Designing a nanobody against a helical, mostly nonpolar site on a DUF3572 domain protein

The target is a DUF3572 domain-containing protein from Methylobacteriaceae, and the binder is a nanobody. The site poses a familiar problem: it is largely greasy, yet not uniformly so. Target helices supply Phe28, Ile32, Ala33, Pro35, Leu38, Ala39, Leu42 and Ile52, while charged Glu36, Asp50 and Arg53 lie among them, and Pro49 and Asp50 sit in a loop. A binder must cover the nonpolar surface without leaving the charges poorly matched.

Target sequence: MKGKFTGRHTGRGSNDTSHAENVALAAFNRLIAEPERLAGFLAVTGLRPDTIRQAAAQPGFYAAILDHVSSDEELLLAIAGEIGLDPAEIAAARARLSPEATFEP

Starting nanobody sequence: QVQLVESGGGLVQPGGSLRLSCVASGFTLSGTTINWFRQAPGKEREFVAGVNTIFDVTYYADSVKGRFTVSRDDAKNTVYLQMNSLKPEDTGVYYCKRFDYGTLESLWGQGTQVTVSS

The predicted pose of the binder on its target:
Amino acid sequence: MKGKFTGRHTGRGSNDTSHAENVALAAFNRLIAEPERLAGFLAVTGLRPDTIRQAAAQPGFYAAILDHVSSDEELLLAIAGEIGLDPAEIAAARARLSPEATFEP
Amino acid sequence: QVQLVESGGGLVQPGGSLRLSCVASGFTLSGTTINWFRQAPGKEREFVAGVNTIFDVTYYADSVKGRFTVSRDDAKNTVYLQMNSLKPEDTGVYYCKRFDYGTLESLWGQGTQVTVSS
Repeated sequence: MKGKFTGRHTGRGSNDTSHAENVALAAFNRLIAEPERLAGFLAVTGLRPDTIRQAAAQPGFYAAILDHVSSDEELLLAIAGEIGLDPAEIAAARARLSPEATFEP
Repeated sequence: QVQLVESGGGLVQPGGSLRLSCVASGFTLSGTTINWFRQAPGKEREFVAGVNTIFDVTYYADSVKGRFTVSRDDAKNTVYLQMNSLKPEDTGVYYCKRFDYGTLESLWGQGTQVTVSS
């Protein structure tokens, strides 16, 4: 049995955006699997254990995942290796989803 | 008093099955991650399987996928590890570990011995 979160998100992009969202979700599954990593995400985003499920359905959630992963080089390298991607692919996905924190308020 | 107590270990032949229990006292399982680790003699403790109770997601080390299953019973405040098709390399002391996302604290159980030998 595989541990996997398949969160709902209202995507409005091209095929490239859907791919970027899949990268973000794969990275998020790696955060879920390691509790200290997930706790770090909660701390940076201000989310609580009881609110994060609703947040996963909101615009900008995937971008927030990749912003967090990219802000810590050790985490970025570890996550990239675990999901089988080059760190540059994670950076490209981040750029497609959240050009520097501009998304619908 | 907050604690985790593992039970259900024992001696079993290769190909056999065991079910381990991790009983939580002094806290509820919600808002936590409960992970199983094992430590073989002369080796470092390694992750085996676990459950994130926020998302209700279970996950497994590659070496145990398809053979082990994590489940929980909230009424008994217990997490289980069903171990099937056991191999000698599964031998070790099995620990459960809680991480609480509200308090940011970790807690280890005392462990239960699993021995897979003919």

Binder residues are numbered sequentially along the chain. The starting design relies on Phe55 in CDR2 and Tyr101 in CDR3, each touching several target residues, with smaller contributions from Thr33, Asn52, Ile54, Val57, Tyr59 and Phe99. Both the structures and the outcomes described here are computed, not measured, so experiments could tell a different story.

1. The first variant carries Tyr59 to Val and Tyr101 to Phe. For this pair, predicted binding to the target is far lower, and the starting design remains the current lead. In that design Tyr59, in CDR2, packs against target Ala33, while Tyr101, in CDR3, covers Pro35, Leu38, Ala39, Leu42 and Pro49. The model can no longer place the variant with confidence. Val gives up an aromatic ring and Phe only a hydroxyl, but the contacts don't show which loss matters.

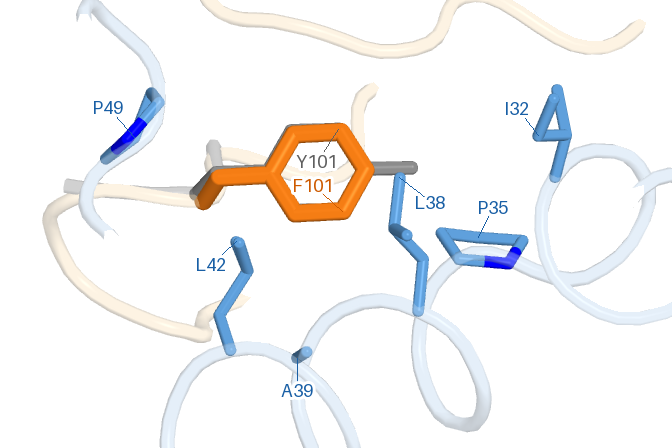
Tyr101 to Phe, old side chain gray and new one orange, laid onto the earlier design's pose, with target residues including Pro35, Leu38, Leu42 and Pro49 in blue. Here and below, any dashes link polar atoms that lie close in one sampled model; the text counts only contacts that most of the models share.

2. Next come Phe55 to Met, Phe99 to Val and Gly102 to Lys. Together they are predicted to weaken binding to the target severely, and none is kept. Phe55 had packed on target Phe5, Phe28, Ile32, Ile52 and Arg53, and Phe99 on Pro35 and Ala39; Gly102 only grazed Pro49. No reliable placement emerges for the variant. Two aromatic rings are lost at once, which probably costs nonpolar contact, though Lys102 could share the blame.

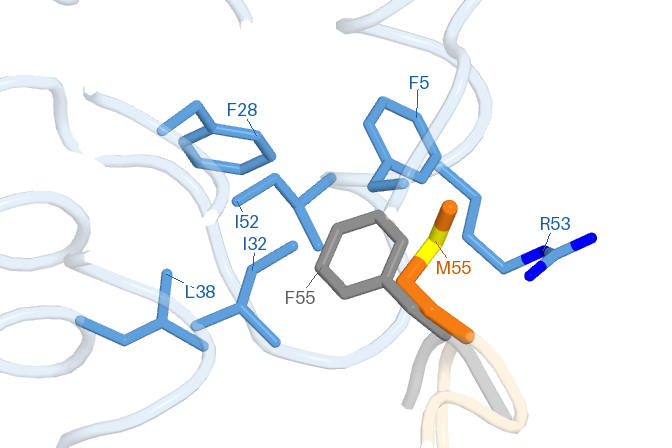
Phe55 to Met, laid onto the earlier design's pose, with target Phe5, Phe28, Ile32, Ile52 and Arg53 among the residues drawn.

3. This variant changes three neighbors in CDR2: Phe55 to Asn, Thr58 to Arg and Tyr59 to His. Given these edits, the binder will likely bind the target much worse, so the current lead is unchanged. Phe55 had its broad nonpolar contact, Tyr59 touched Ala33, and the backbone of Thr58 hydrogen-bonded to the backbone of target Gly3. The variant has no pose the model trusts. Polar Asn is presumably a poor substitute for Phe against Phe28 and Ile32, but the edits can't be separated.

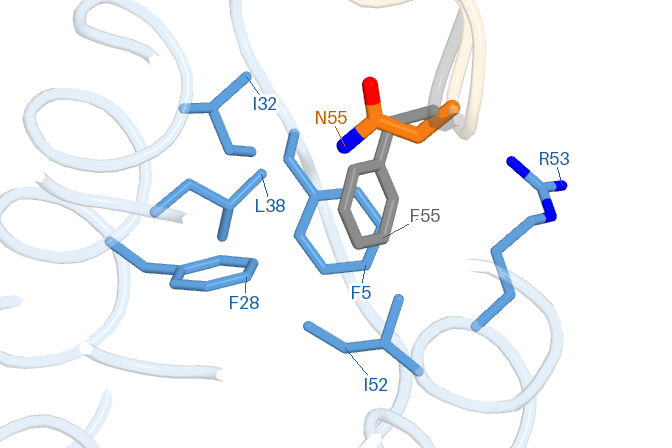
Phe55 to Asn, laid onto the earlier design's pose, with target Phe5, Phe28, Ile32, Leu38, Ile52 and Arg53.

4. Thr33 to Asn, in CDR1, is paired with Asn52 to Ala, in CDR2. For these edits, predicted binding is far lower, and both are dropped. Thr33 had rested on target Pro35 and Asn52 on Ile32, and the variant's placement is now uncertain. Asn is bulkier and more polar than Thr, which may suit Pro35 less well, while Ala offers less surface to Ile32. Either edit, or both, could be responsible.

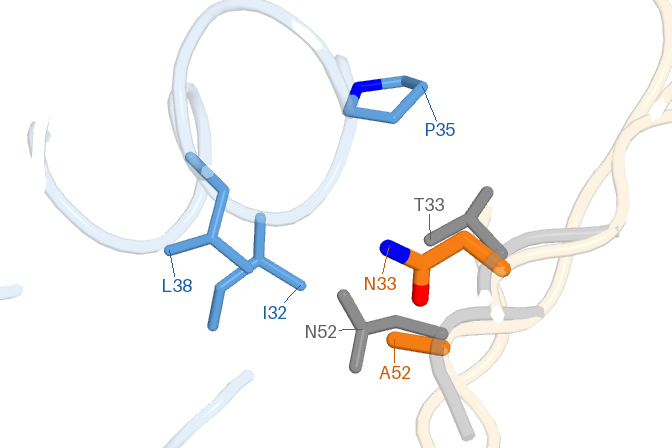
Thr33 to Asn and Asn52 to Ala, laid onto the earlier design's pose, with target Ile32, Pro35 and Leu38.

5. Here the edits are Thr33 to Arg, Val57 to Met and Tyr101 to Arg. The combination is predicted to weaken binding to the target greatly, leaving the current lead in place. Thr33 and Tyr101 both contacted Pro35, and Tyr101 also reached Leu38, Ala39, Leu42 and Pro49; Val57, in CDR2, lay against Gly3, Lys4, Phe5 and Ile32. The model settles on no dependable pose. Two added positive charges facing mainly nonpolar residues are a likely problem.

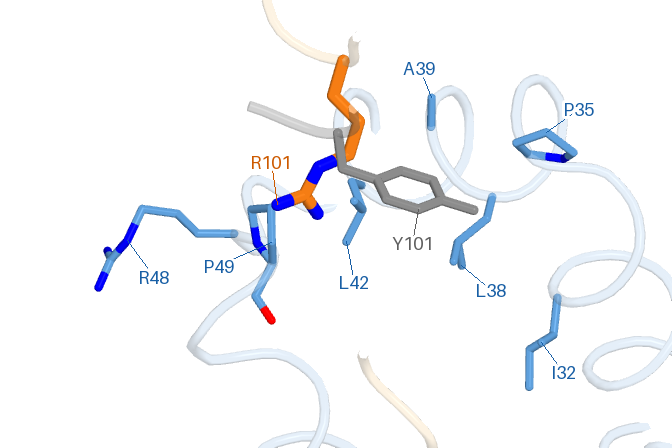
Tyr101 to Arg, laid onto the earlier design's pose, with target residues including Pro35, Leu38, Leu42, Arg48 and Pro49.

6. Thr33 to Phe, Asn52 to Leu and Phe55 to Trp make the binder larger and greasier. With them it will likely bind the target much worse, and the current lead stands. The original residues touched Pro35, Ile32 and the Phe28–Ile52 area respectively, but the variant can't be placed confidently. Since every edit adds nonpolar character, greasiness alone evidently isn't enough; the added bulk may not fit, though no single edit can be singled out.

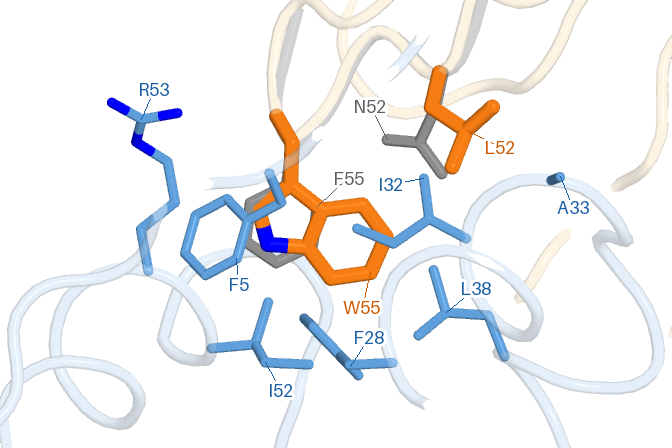
Phe55 to Trp and Asn52 to Leu, laid onto the earlier design's pose, with target Phe28, Ile32, Ala33, Ile52 and Arg53 among the residues drawn.

7. Thr58 to Ile is combined with Tyr101 to Phe. For this variant, predicted binding to the target is far lower, and neither edit is carried forward. Thr58 had offered a backbone hydrogen bond to Gly3, and Tyr101 its wide contact around Pro35 and Leu38. Again the pose is unreliable. Tyr101 to Phe is a small change that keeps the ring, and the listed contacts don't explain so large a drop.

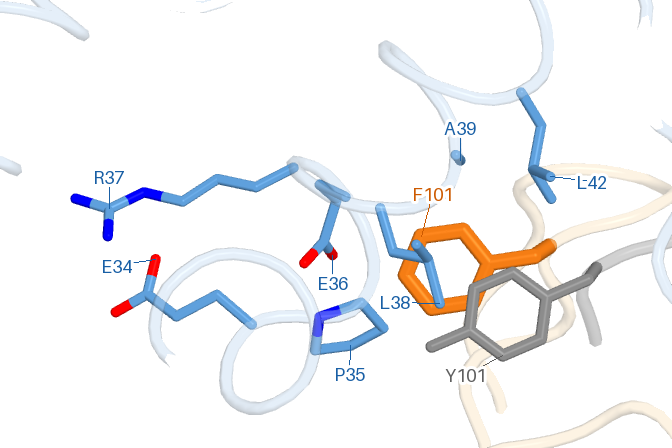
Tyr101 to Phe, laid onto the earlier design's pose, with target Pro35, Glu36, Arg37, Leu38, Ala39 and Leu42 among the residues drawn.

8. This variant has Thr33 to Glu, Tyr101 to Phe and Ser106 to Glu. The set is predicted to weaken binding to the target markedly, and the current lead doesn't change. Thr33 had sat on Pro35 and Tyr101 on the surrounding nonpolar surface, whereas Ser106, in CDR3, had no steady contact with the target. No trustworthy placement results. A negative charge at position 33 probably suits Pro35 poorly, especially with target Glu36 next in sequence, but the effect isn't isolated.

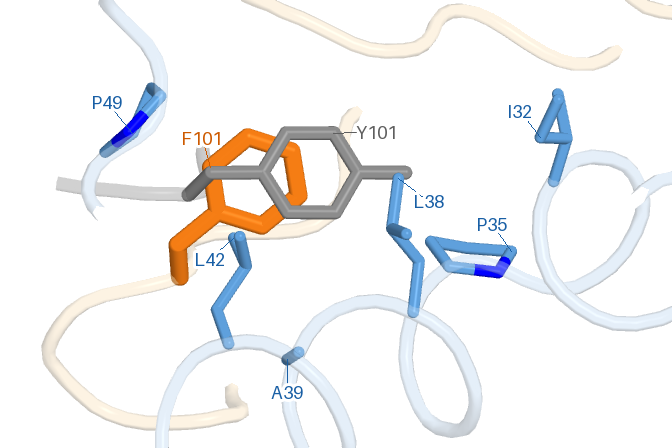
Tyr101 to Phe, laid onto the earlier design's pose, with target Ile32, Pro35, Leu38, Ala39, Leu42 and Pro49.

9. Tyr59 to Arg and Phe99 to Leu are tried together. With these edits the binder will likely bind the target much worse, so both are set aside. Tyr59 had covered Ala33, and Phe99, in CDR3, had packed on Pro35 and Ala39. The variant's pose is not one the model stands behind. Both positions lose an aromatic ring, and Arg also brings a charge toward a small nonpolar residue, a plausible but unproven cause.

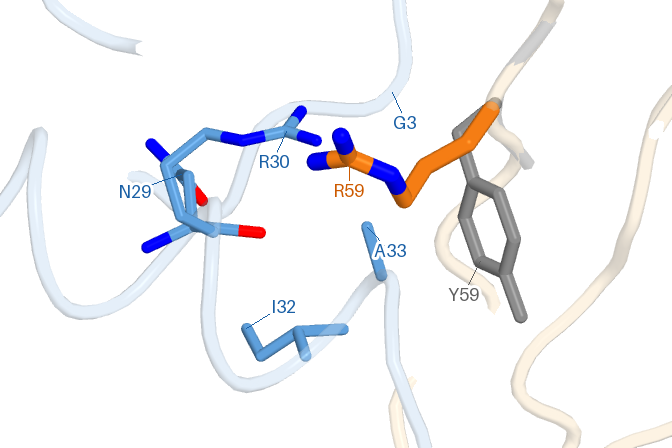
Tyr59 to Arg, laid onto the earlier design's pose, with target Gly3, Asn29, Arg30, Ile32 and Ala33.

10. The edits now are Asn52 to Leu, Val57 to Glu and Tyr101 to Leu. For them, predicted binding is far lower, and the starting design is still the current lead. Asn52 and Val57 had both contacted Ile32, and Tyr101 had spanned Pro35 through Pro49. Confidence in the placement is lost. Glu puts a charge where Val met nonpolar surface, and Leu is smaller than Tyr and lacks its ring; either could contribute.

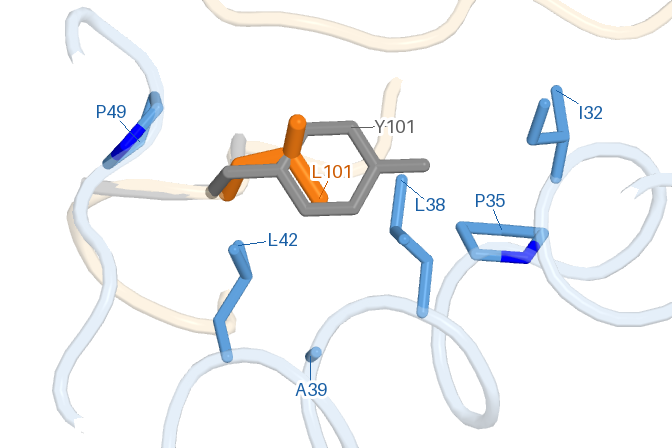
Tyr101 to Leu, laid onto the earlier design's pose, with target Ile32, Pro35, Leu38, Ala39, Leu42 and Pro49.

11. Gly31 to Tyr and Thr33 to Ser, in CDR1, join Ile54 to Leu, in CDR2. This variant is predicted to strengthen binding to the target, and all three edits pass into the new current lead. Ser33 still rests on Pro35, and Leu54 keeps its packing on Pro49 and its backbone hydrogen bond to Arg53. What is new is Tyr31, which packs on Pro49 and Asp50 where Gly31 had no steady contact. That added surface is the likeliest source of the gain.

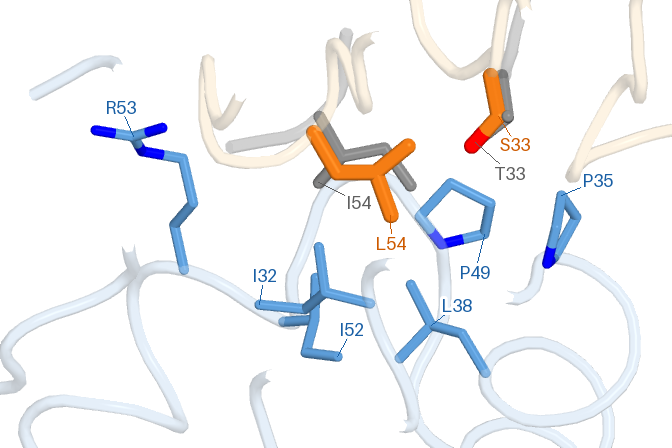
Ile54 to Leu and Thr33 to Ser, with target Ile32, Pro35, Leu38, Pro49, Ile52 and Arg53.

12. On this lead, Asp56 becomes Asn, Tyr101 becomes Ile and Gly102 becomes Ile. The binder will then likely bind the target much worse, and the lead is retained. Asp56, in CDR2, had only brushed Met1 and Arg53, and Gly102 had scarcely met Pro49, while Tyr101 packed on Pro35, Leu38, Leu42 and Pro49. The model offers no secure pose. Replacing the broad Tyr101 ring with a smaller aliphatic chain is a reasonable suspect, but not an isolated one.

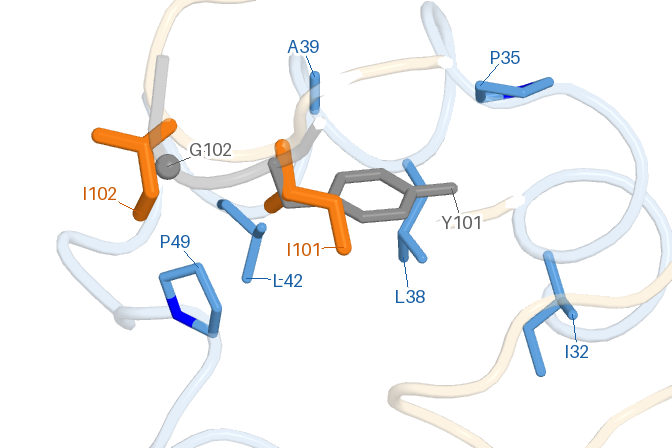
Tyr101 to Ile and Gly102 to Ile, laid onto the earlier design's pose, with target Ile32, Pro35, Leu38, Ala39, Leu42 and Pro49.

13. Tyr31 to Ala, Asn52 to Arg and Tyr59 to Pro follow. For this trio, predicted binding to the target is far lower, and the current lead keeps its original residues. Tyr31 had packed on Pro49 and Asp50, Asn52 on Ile32, and Tyr59 on Ala33; the variant's position is left unresolved. Ala and Pro are both much smaller than Tyr, so lost contact area probably contributes, alongside the charge brought in by Arg.

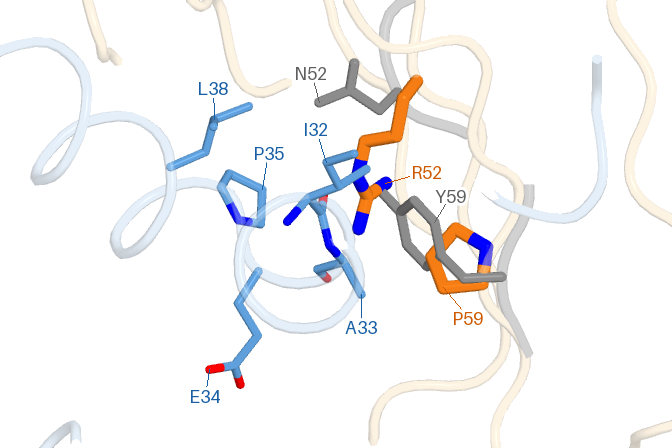
Asn52 to Arg and Tyr59 to Pro, laid onto the earlier design's pose, with target Ile32, Ala33, Glu34, Pro35 and Leu38.

14. Tyr31 to Phe is combined with Leu54 to Ile. The pair is predicted to strengthen binding to the target, and both edits enter the current lead. Phe31 keeps the packing on Pro49 and Asp50. Ile54, restored to the starting residue, still packs on Pro49, with its backbone hydrogen-bonded to Arg53. Because the contacts are the same before and after, they don't explain the improvement.

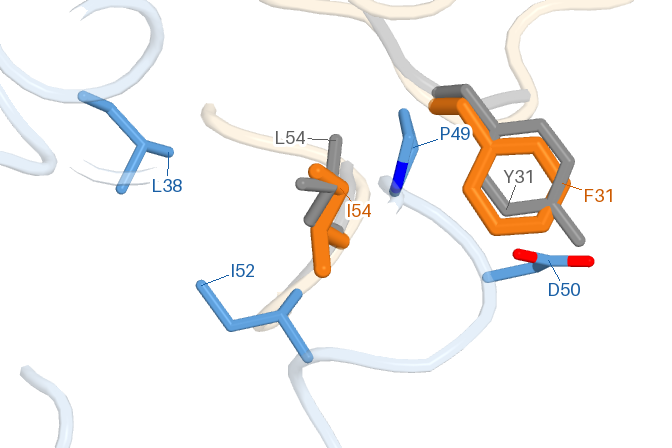
Leu54 to Ile and Tyr31 to Phe, with target Leu38, Pro49, Asp50 and Ile52.

15. The next variant has Ser33 to Thr, Ile34 to Met and Phe55 to Leu. So edited, the binder will likely bind the target much worse, and the current lead holds. Ser33 had touched Pro35, Ile34 in CDR1 had no steady target contact, and Phe55 had packed across Phe5, Phe28, Ile32, Ile52 and Arg53. The pose becomes doubtful. Thr33 was present in the starting design, so the smaller, ringless Leu55 looks the more probable culprit, though Met34 isn't excluded.

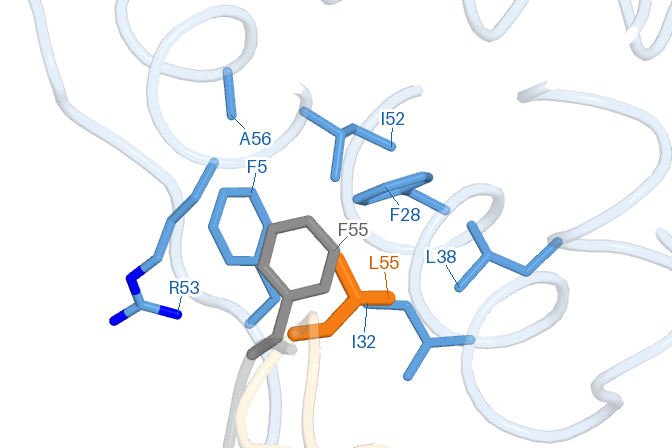
Phe55 to Leu, laid onto the earlier design's pose, with target Phe5, Phe28, Ile32, Ile52, Arg53 and Ala56 among the residues drawn.

16. Phe31 to Tyr, Phe55 to Ile and Gly102 to Ile are made together. For this variant, predicted binding is far lower, and no edit is adopted. Phe31 had packed on Pro49 and Asp50, Phe55 on its usual nonpolar group, and Gly102 lightly on Pro49. The model has little faith in any placement. Tyr31 already appeared in an earlier lead, so suspicion falls on Ile55, which lacks the aromatic ring, or on Ile102.

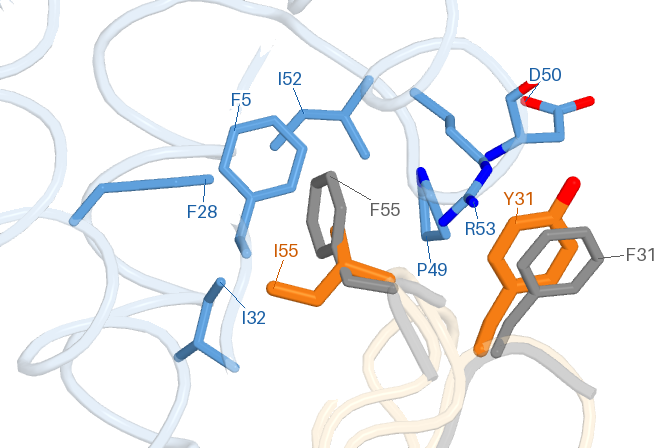
Phe55 to Ile and Phe31 to Tyr, laid onto the earlier design's pose, with target Phe28, Ile32, Pro49, Asp50, Ile52 and Arg53 among the residues drawn.

17. Ile54 to Arg, Tyr59 to Ile and Tyr101 to Arg come next. The set is predicted to weaken binding to the target drastically, and the current lead is untouched. This time the binder is modelled in a different pose. Arg54 and Arg101 both form salt bridges with target Asp16, Arg101 also packs on His19, and Ile59 meets Pro87, Ala88 and Ala91. The new arginines probably favor that acidic residue, at the expense of the original nonpolar contacts.

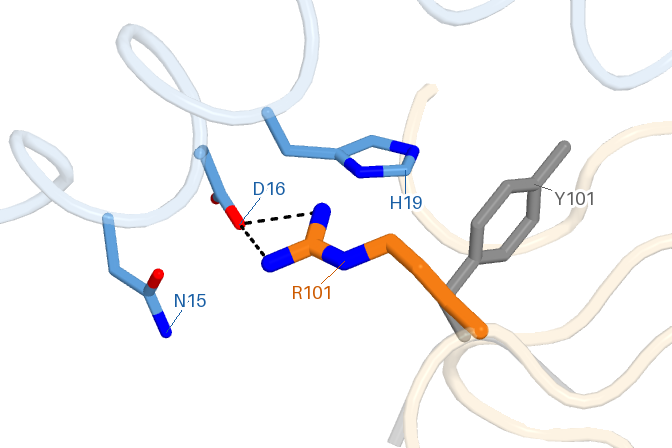
Tyr101 to Arg, with the old binder laid onto the new pose, and target Asn15, Asp16 and His19.

18. The edits here are Ser30 to Lys and Phe31 to Tyr, in CDR1, and Gly102 to Tyr, in CDR3. With them the binder will likely bind the target better, and all three join the current lead. Lys30 makes no steady contact, as Ser30 made none, and Tyr31 packs on Pro49 and Asp50 just as Phe31 did. Tyr102, however, now packs on Pro49 and hydrogen-bonds to Asp50, where Gly102 had barely any contact. This new polar and nonpolar contact probably accounts for much of the gain.

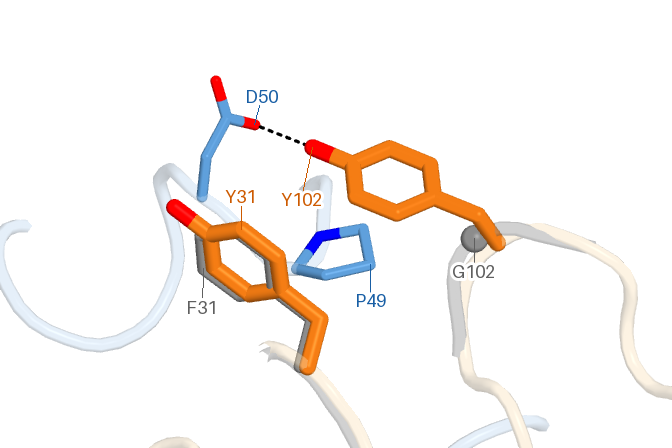
Phe31 to Tyr and Gly102 to Tyr, with target Pro49 and Asp50.

This last variant is the best design overall, and its binding is predicted to be far stronger than that of the starting nanobody. Relative to the start it carries Lys30, Tyr31, Ser33 and Tyr102.

Final nanobody sequence: QVQLVESGGGLVQPGGSLRLSCVASGFTLKYTSINWFRQAPGKEREFVAGVNTIFDVTYYADSVKGRFTVSRDDAKNTVYLQMNSLKPEDTGVYYCKRFDYYTLESLWGQGTQVTVSS

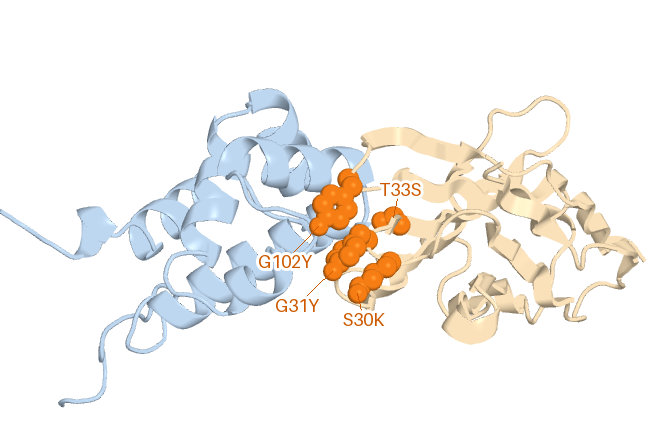
The whole final complex, with the target pale blue, the binder pale orange, and the side chains that differ from the start shown as orange spheres.

What this target wants, according to the predictions, is an aromatic core with selective additions near Pro49 and Asp50. Phe55 serves Phe28, Ile32, Ile52 and Arg53, and Tyr101 serves Pro35, Leu38, Ala39 and Pro49. Every variant that replaced either one fared far worse, including those with Trp55 or Phe101, so the predictions favor leaving both alone. Tyr59 against Ala33 and Phe99 against Pro35 and Ala39 show the same pattern, as do Asn52 and Val57 against Ile32. All those replacements came with other edits, however, so the cost of each remains uncertain.

Position 33 favors a small residue: Ser and Thr both appear in leads, while Asn, Arg, Glu and Phe appear only in failed combinations. Position 54 accepts Ile or Leu beside Pro49, but Arg54 accompanied a shifted pose. Position 31 works with Tyr or Phe, and the choice between them isn't settled. At position 102, Tyr can address both Pro49 and Asp50, whereas Lys and Ile came only with losses.

The predictions therefore advise against putting charge on the nonpolar core, trimming its aromatic rings, or adding bulk there simply for greasiness. They favor keeping the central contacts intact and extending aromatic side chains toward Pro49 and Asp50, ideally with a polar group that can engage Asp50.